The target was dCTP deaminase from Belliella.

Target sequence: MILSGVEIKSRLNKDIFIHPFSDKRINPNSYNLRLDNKLLIYRDEVLDMKKQHAKEEIIIPEKGLILEPNRLYLGRTIEYTRTENLVPMLEGRSSIGRLGLFVHITAGFGDVGFSGYWTLEIFCVQPIKIYAGIEICQVYYHDISKPFETYSSGKYQNNDAIQPSMLYKDFKP

Starting nanobody, numbered sequentially along the chain: QVQLQESGGGLVQAGGSLRLSCAASGSSISGKPAGWYRQAPGKQREFVAISDDKYADYAGSVKGRFTISRDNAKNTVYLQMNSLEPEDTAVYYCNVFEGKADYWGQGTQVTVSA

Predicted structure:
């Protein structure tokens, strides 16, 4: 069962944590999350899944940043989220997708107990101007069957930095 | 493992001020939300304030009177409480968000007399 926005608010600061929070960002069945002003790009033209790759930081200026197609941008949410008894899910927003801007989150199906800022994989189909602080995606919450196991911190444990891929560690002898 | 030690509580008259401190050890608070909750006798623990390195949120009942701050070099979170009211009487607990862990201190008593 998916929690309504009323239920998300009623559980806020109990077993749902969203920081910073605003009532303006509550939807009927979700909560909108905003894009932080920092992006990462990989420098290498070819990404080898067995290698760690050099990264470059880009700050989205106040006037906006034009993203180029055929390039992966990594971003993160402004908001820190945590839940204790729910499965958090991230989803794009239709008005964002209708501009050809797509947000994919490989951990968008979060574990119960996930705590952190969400890393966003961002790409576009044609050049698009974006701005920091846009409500780029949304989080919604599922109930989970009991008993359930909680996943304590993994390789993408939160800090205030965007988390690039660590897949290369899976290939080490 | 984070260990938290609250201090700065005490008895104060209504209208007065107190500053609470929460010293963390075992892990850095930098890049992590940390905040304050309180629990009055017979009531559930309630949210007071939280901050990360950029933003702060407050419960409506304390907004404008309380200020959360942090000193990452000292690994410490502060709560400045001004214009205290008897309804602010509670044990105040520090909390640091690290993964799923519920790191809480032992609490510090704040008592506001009329």
């Amino acid at each position: 069962m998916i929690l309504s926005g009323v239920e998300i608010k009623s559980r806020l600061n109990k077993d749902i944590f969203i920081h910073p929070f605003s009532d303006k960002r509550i939807n009927p069945n979700s909560y909108n999350l905003r894009l932080d002003n920092k992006l990462l790009i990989y420098r290498d033209e070819v990404l080898d899944m067995k290698k760690q790759h050099a990264k470059e930081e880009i700050i989205i200026p106040e006037k906006g940043l034009i993203l180029e197609p055929n390039r992966l941008y990594l971003g993160r949410t402004i908001e820190y989220t945590r839940t204790e008894n729910l499965v958090p899910m991230l989803e794009g927003r239709s008005s964002i997708g209708r501009l050809g801007l797509f947000v994919h989150i490989t951990a968008g199906f979060g574990d119960v107990g996930f705590s952190g800022y969400w890393t966003l994989e961002i790409f576009c189909v044609q050049p698009i101007k974006i701005y920091a602080g846009i409500e780029i995606c949304q989080v919604y919450y599922h109930d989970i069957s009991k008993p359930f196991e909680t996943y304590s911190s993994g390789k993408y444990q939160n800090n205030d930095a965007i988390q690039p891929s660590m897949l290369y560690k899976d290939f080490k002898p | 493992q984070v260990q938290l030690q609250e201090s700065g509580g005490g008895l104060v008259q209504a209208g007065g001020s107190l500053r609470l401190s929460c010293a963390a050890s075992g892990s850095s608070i930098s890049g992590k939300p940390a905040g304050w909750y309180r629990q009055a006798p017979g009531k559930q623990r309630e949210f007071v304030a939280i901050s990360d390195d950029k933003y702060a949120d407050y419960a409506g009942s304390v907004k404008g009177r309380f200020t959360i701050s942090r000193d990452n070099a000292k690994n410490t979170v502060y709560l400045q409480m001004n214009s205290l009211e008897p309804e602010d009487t509670a044990v105040y607990y520090c909390n640091v968000f690290e993964g799923k862990a519920d790191y809480w201190g032992q609490g510090t008593q704040v008592t506001v007399s009329a």

Every structure and binding effect described here was computed, and none was measured.

## Candidate 1: positions 31 and 57

With the starting nanobody as the reference, the first candidate changed G to H at position 31 in CDR1 and D to L at position 57 in CDR2. Predicted affinity decreased sharply.

No reliable bound structure emerged. In the reference, G31 only grazed the target, whereas D57 hydrogen-bonded to target H19 and the backbone of F21. A leucine side chain cannot make those bonds, which may explain the loss, although the histidine could also have contributed.

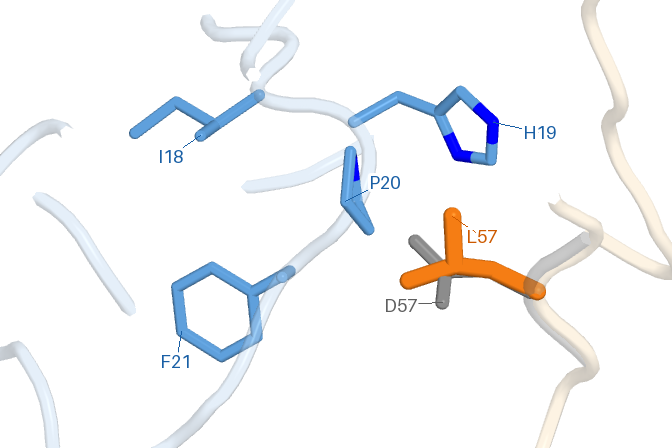
D to L at position 57, overlaid on the reference pose, with the old side chain gray, the new one orange and target I18, H19, P20 and F21 blue. Each close-up shows one of several predicted models, with close polar atoms joined by dashes; a bond that most other predictions lack is treated as absent in the text.

## Candidate 2: positions 33 and 57

Next came P to Q at position 33 in CDR1 and D to A at position 57. The result was a large predicted loss.

Again the binder could not be placed with confidence. Its P33 had rested against target Y80, so this pair replaced a rigid ring on an aromatic surface while removing the hydrogen-bonding carboxylate at 57. Either mutation could have been responsible.

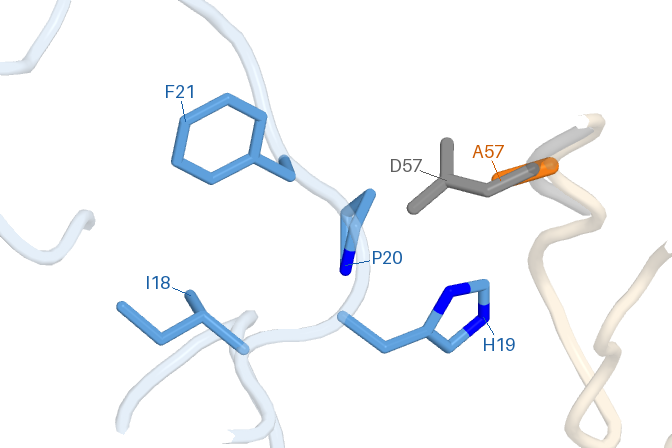
D to A at position 57, overlaid on the reference pose beside target H19, P20 and F21.

## Candidate 3: positions 101 and 102

In CDR3, A to G at position 101 was paired with D to R at position 102. This candidate was predicted to bind far better and became the reference, with both mutations carried forward.

Binder D102 had formed a salt bridge with target R82, but sat near the negative E84. Arginine paired with E84 instead and lay against target F17, while framework Y37 gained a hydrogen bond to the backbone of target N13. Position 101 hardly met target R82 in either form. Relief of repulsion and added packing plausibly helped, though glycine's flexibility may have mattered too.

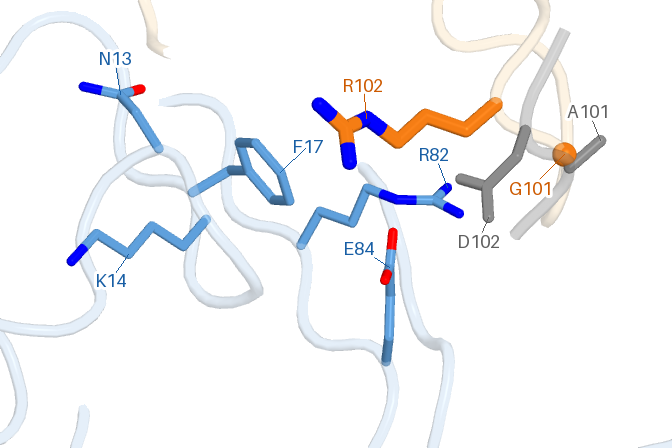
D to R at position 102 and A to G at position 101, with target F17, R82 and E84.

## Candidate 4: positions 51 and 55

Two CDR2 mutations, S to L at position 51 and Y to H at position 55, gave a candidate far inferior to the reference by the score.

Binder Y55 had packed against target P20 and I78. The smaller histidine kept P20 and the backbone hydrogen bond to target H19, but no longer reached I78. Binder K54 also lost its salt bridge to target D36, and binder D57 its packing on P20. Position 51 stayed marginal to the interface, although leucine there might have distorted the loop.

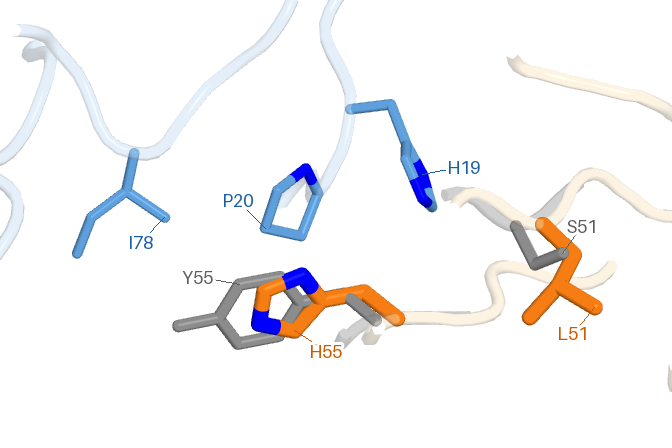
Y to H at position 55 and S to L at position 51, near target H19, P20 and I78.

## Candidate 5: positions 57 and 102

This candidate carried D to E at position 57 and R to K at position 102. Predicted affinity fell steeply, even though both charges were preserved.

Glutamate kept the hydrogen bonds to target H19 and F21 but stopped packing on H19. Lysine held neither of arginine's contacts, with target F17 and E84. Binder D52 also lost its hold on H19, and binder Y37 its bond to target N13. Side-chain length and shape apparently mattered beyond charge at one or both sites.

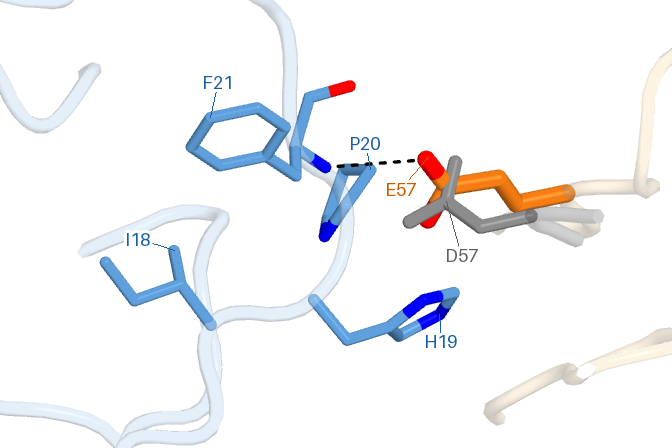
D to E at position 57, beside target I18, H19, P20 and F21.

## Candidate 6: positions 99 and 100

Changing G to D at position 99 and K to Y at position 100, both in CDR3, produced a large predicted loss.

The backbone hydrogen bond from position 99 moved from target N158 to S115. Tyrosine at 100 kept the backbone bond to target R82 and packed on G113, F114 and Y151, but gave up lysine's bond to the Y151 backbone and its contact with S152. The loop seemed to have settled into a less favorable arrangement despite the new packing.

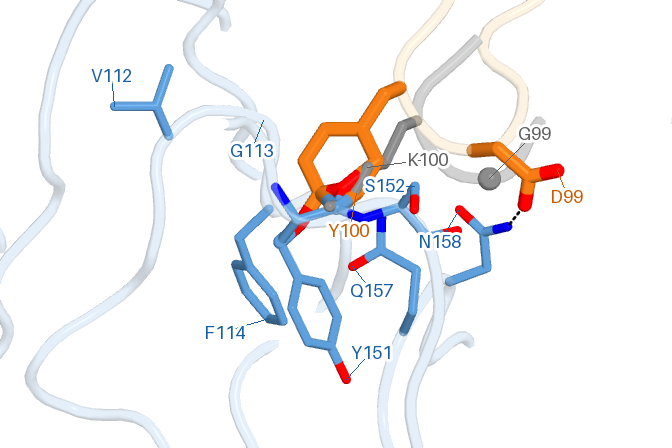
K to Y at position 100 and G to D at position 99, among target G113, F114, Y151, S152 and N158.

## Candidate 7: positions 56 and 101

With A to T at position 56 and G to D at position 101, the nanobody was predicted to bind worse.

Before and after, position 56 only brushed target H19, and position 101 only brushed target R82. Binder G99 even gained a backbone hydrogen bond to target S115. The contacts did not explain this result.

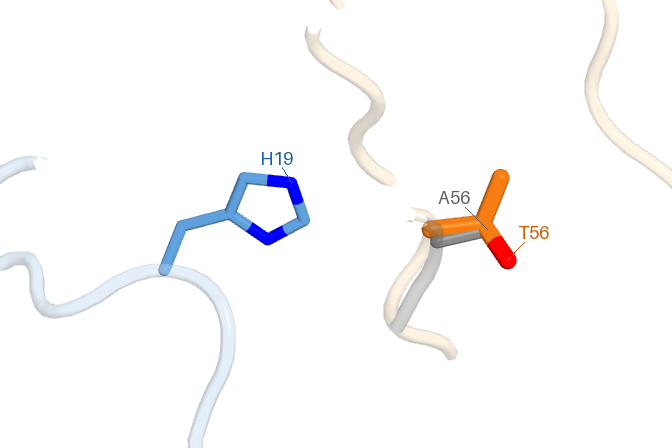
A to T at position 56, next to target H19.

## Candidate 8: positions 55 and 56

Here the mutations were Y to R at position 55 and A to P at position 56. The candidate was greatly inferior by the score.

Its bound arrangement was too uncertain to interpret. Arginine removed the aromatic ring that had covered target P20 and I78, and proline restricted the backbone right beside the hydrogen bond from position 55 to target H19. Either could have unsettled CDR2.

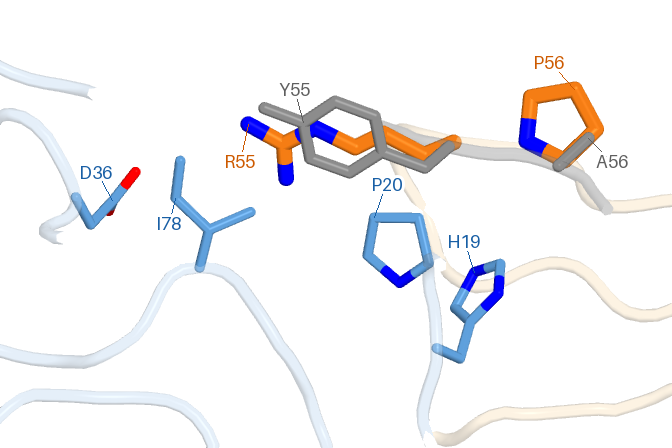
Y to R at position 55 and A to P at position 56, with target H19, P20, D36 and I78.

## Candidate 9: positions 50 and 102

When I to Y at position 50 in CDR2 was combined with R to N at position 102, predicted affinity decreased.

Tyrosine kept the packing on target H19, reached Y80 and hydrogen-bonded to Y117. The short asparagine, however, lost the packing on target F17 and the salt bridge to E84, and binder D52 shifted from H19 toward Y117. The new contacts apparently did not make up for those surrendered.

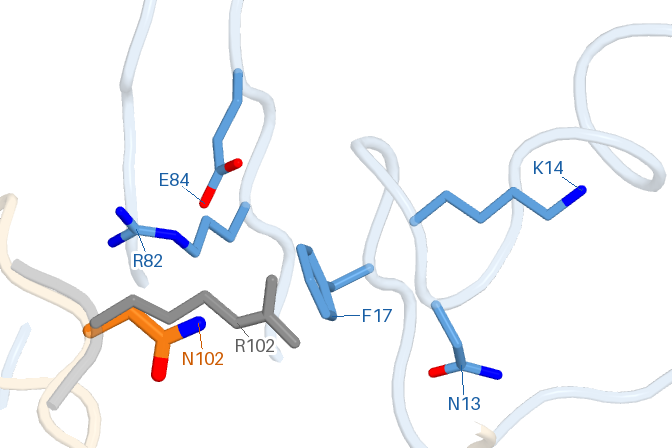
R to N at position 102, facing target F17, R82 and E84.

## Candidate 10: positions 54 and 102

The next pair was K to R at position 54 in CDR2 and R to I at position 102. It brought a predicted gain, and this candidate, still carrying G101, became the reference.

Arginine at 54 preserved the salt bridge to target D36, though it lay near the positive target R76. Isoleucine at 102 gave up the bridge to target E84 and packed against F17 and R82. That bridge was therefore dispensable here, and covering F17 looked like the more important job. Neither mutation was tested alone, so the credit could not be divided.

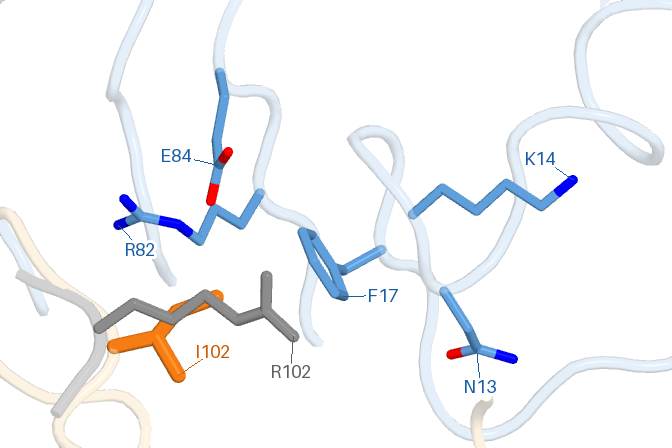
R to I at position 102, facing target F17, R82 and E84.

## Candidate 11: positions 54 and 98

A candidate with R to M at position 54 and E to Q at position 98 in CDR3 was predicted to bind much worse than the new reference.

Methionine, long but uncharged, lost the salt bridge to target D36 and found no lasting contact. Binder E98 had only skimmed target N158, and glutamine made no stable contact. The missing charge pair was the likelier cause.

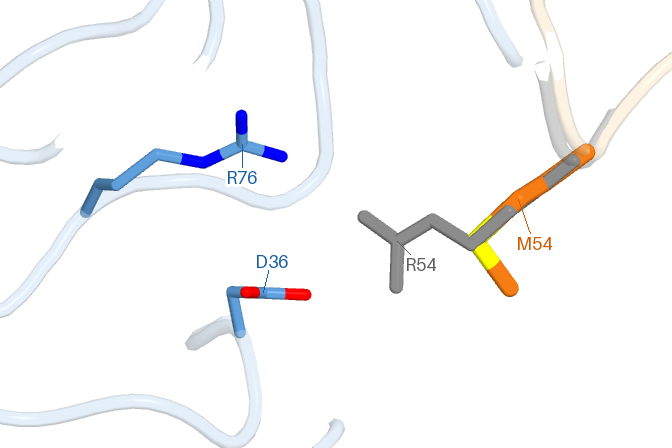
R to M at position 54, with target D36 and R76.

## Candidate 12: positions 50 and 98

The mutation E to Q at position 98 returned, this time with I to N at position 50. The outcome was a predicted loss.

Asparagine still packed on target H19, and Q98 again lacked a steady partner, so the contacts revealed little. A polar amide may have been a poorer cover for the histidine ring than isoleucine, but an effect of Q98 could not be excluded.

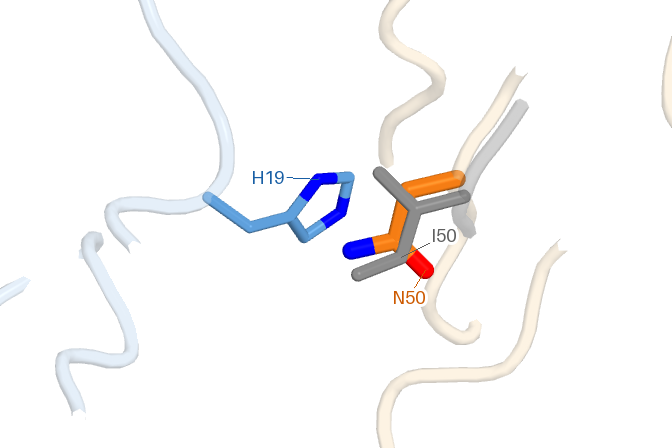
I to N at position 50, against target H19.

## Candidate 13: positions 52 and 97

This candidate combined D to E at position 52 in CDR2 with F to Y at position 97 in CDR3. Predicted affinity dropped greatly.

No trustworthy complex was obtained. In the reference, D52 hydrogen-bonded to target Y117 and, through its backbone, to H19, while F97 nestled among target F17, Y80 and R82. The mutations added just a methylene and a hydroxyl, suggesting that at least one site had little tolerance for extra bulk or altered polarity.

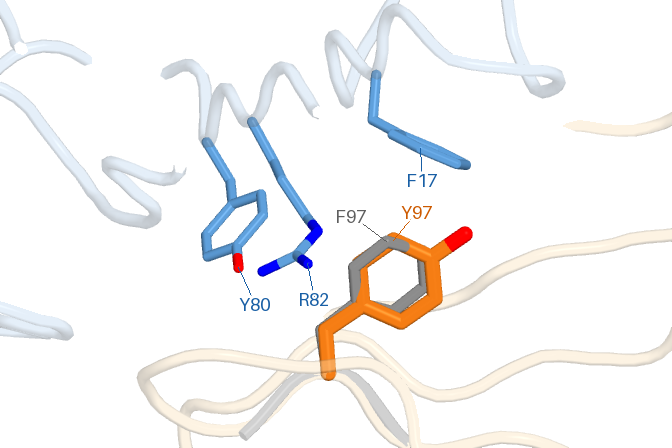
F to Y at position 97, overlaid on the reference pose among target F17, Y80 and R82.

## Candidate 14: positions 50 and 54

Mutating I to A at position 50 and R to E at position 54 left the nanobody far inferior by the score.

Alanine scarcely reached target H19, and glutamate put a negative charge beside target D36, turning attraction into likely repulsion. Binder K100 also lost its contacts with target R82 and S152. New contacts elsewhere, including binder P33 on H19, did not appear to compensate.

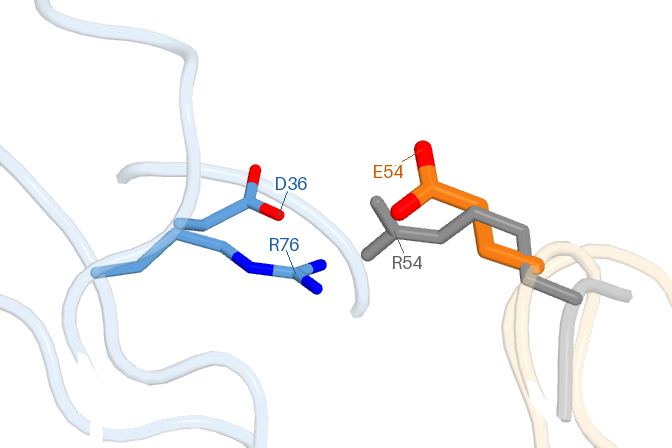
R to E at position 54, with target D36 and R76.

## Candidate 15: positions 31 and 54

Then came G to Q at position 31 with R to Y at position 54. The predicted loss was large.

Glutamine gained packing on target D160, but tyrosine made no persistent contact, and binder K100 again let go of target R82 and S152. Like methionine and glutamate, tyrosine could not form a salt bridge with target D36, strengthening the inference that position 54 needed a positive charge.

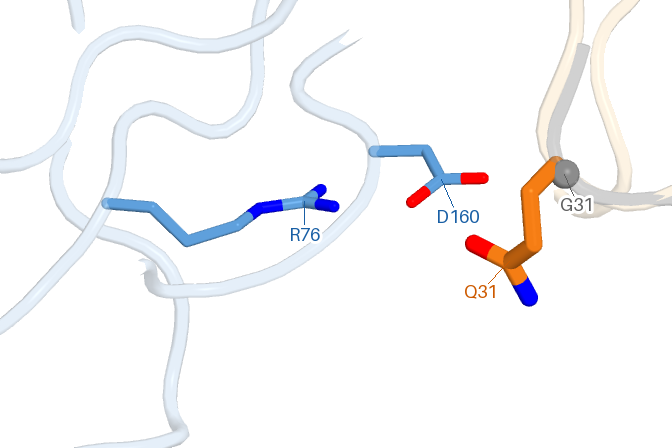
G to Q at position 31, near target R76 and D160.

## Candidate 16: positions 52 and 102

With D to M at position 52 and I to D at position 102, the candidate was predicted to bind far worse.

Methionine packed on target H19 and P20 but lost the hydrogen bonds to H19 and Y117, and binder Y55 lost its backbone bond to H19. Aspartate at 102 restored the original salt bridge to target R82, along with the unfavorable proximity to E84, and gave up F17. Both changes plausibly contributed.

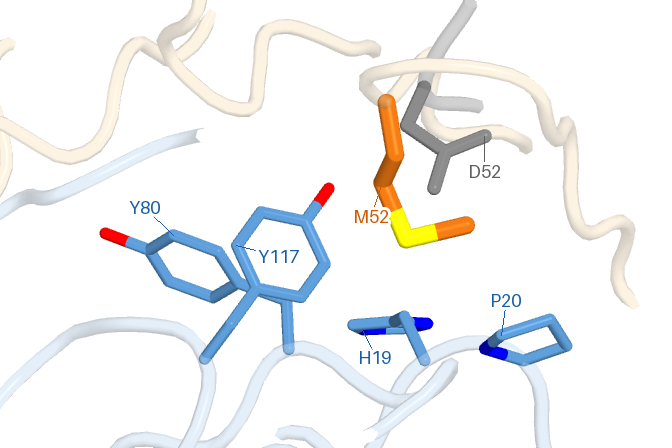
D to M at position 52, among target H19, P20, Y80 and Y117.

## Candidate 17: positions 33 and 55

After P to T at position 33 and Y to W at position 55, predicted affinity decreased sharply.

The binder's placement was uncertain, so only the old contacts offered clues. Threonine may have fitted target Y80 less well than proline, or tryptophan may have been too bulky for tyrosine's place on target P20 and I78.

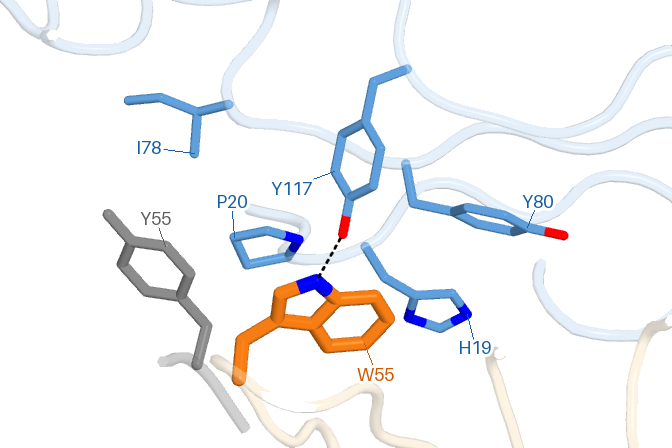
Y to W at position 55, overlaid on the reference pose near target H19, P20 and I78.

## Candidate 18: positions 52 and 100

The mutations D to P at position 52 and K to D at position 100 made this candidate inferior to the reference by the score.

Proline packed on target H19 and Y80, but the backbone bonds from binder positions 52 and 55 to H19 disappeared. Aspartate at 100 lost the backbone bond to target R82 and the packing on S152. Binder D53 picked up a salt bridge to target R76 and a hydrogen bond to Y117, which may have cushioned the loss.

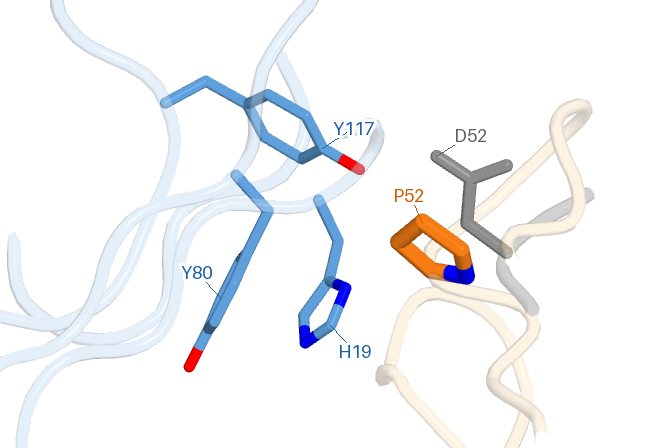
D to P at position 52, with target H19, Y80 and Y117.

## The resulting design

The best design overall was candidate 10, which was predicted to bind far better than the start and had a confidently modelled interface. It differed from the start by K to R at position 54, A to G at position 101 and D to I at position 102.

Final sequence: QVQLQESGGGLVQAGGSLRLSCAASGSSISGKPAGWYRQAPGKQREFVAISDDRYADYAGSVKGRFTISRDNAKNTVYLQMNSLEPEDTAVYYCNVFEGKGIYWGQGTQVTVSA

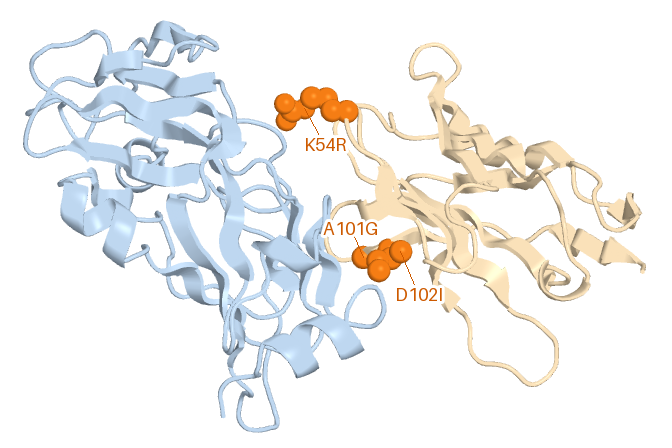
The whole final complex, with the target pale blue, the binder pale orange and the side chains that differ from the start as orange spheres.

## What the predictions favored

Because mutations came in pairs, the preferences at single positions remained inferences. Around target H19 and P20, the predictions favored a closely fitted CDR2: nonpolar I50 against the histidine, short hydrogen-bonding aspartates at 52 and 57, and a tyrosine at 55 spanning target P20 and I78. They also favored a positive side chain at 54, arginine or lysine, opposite target D36.

On the patch formed by target F17, Y80 and R82, they favored nonpolar packing from binder P33 and F97, plus a side chain at 102 able to cover F17, as isoleucine and arginine did. The best design kept glycines at 99 and 101, with backbone bonds from G99 to target N158 and from K100 to target R82, while framework Y37 and F47 held target N13.

The predictions argued against acidic side chains beside target D36 or E84, against removing the charge at 54, and against trading the hydrogen bonds to target H19 for extra packing. Even conservative replacements at binder positions 52, 55, 57 and 97 appeared only in candidates predicted to bind much worse.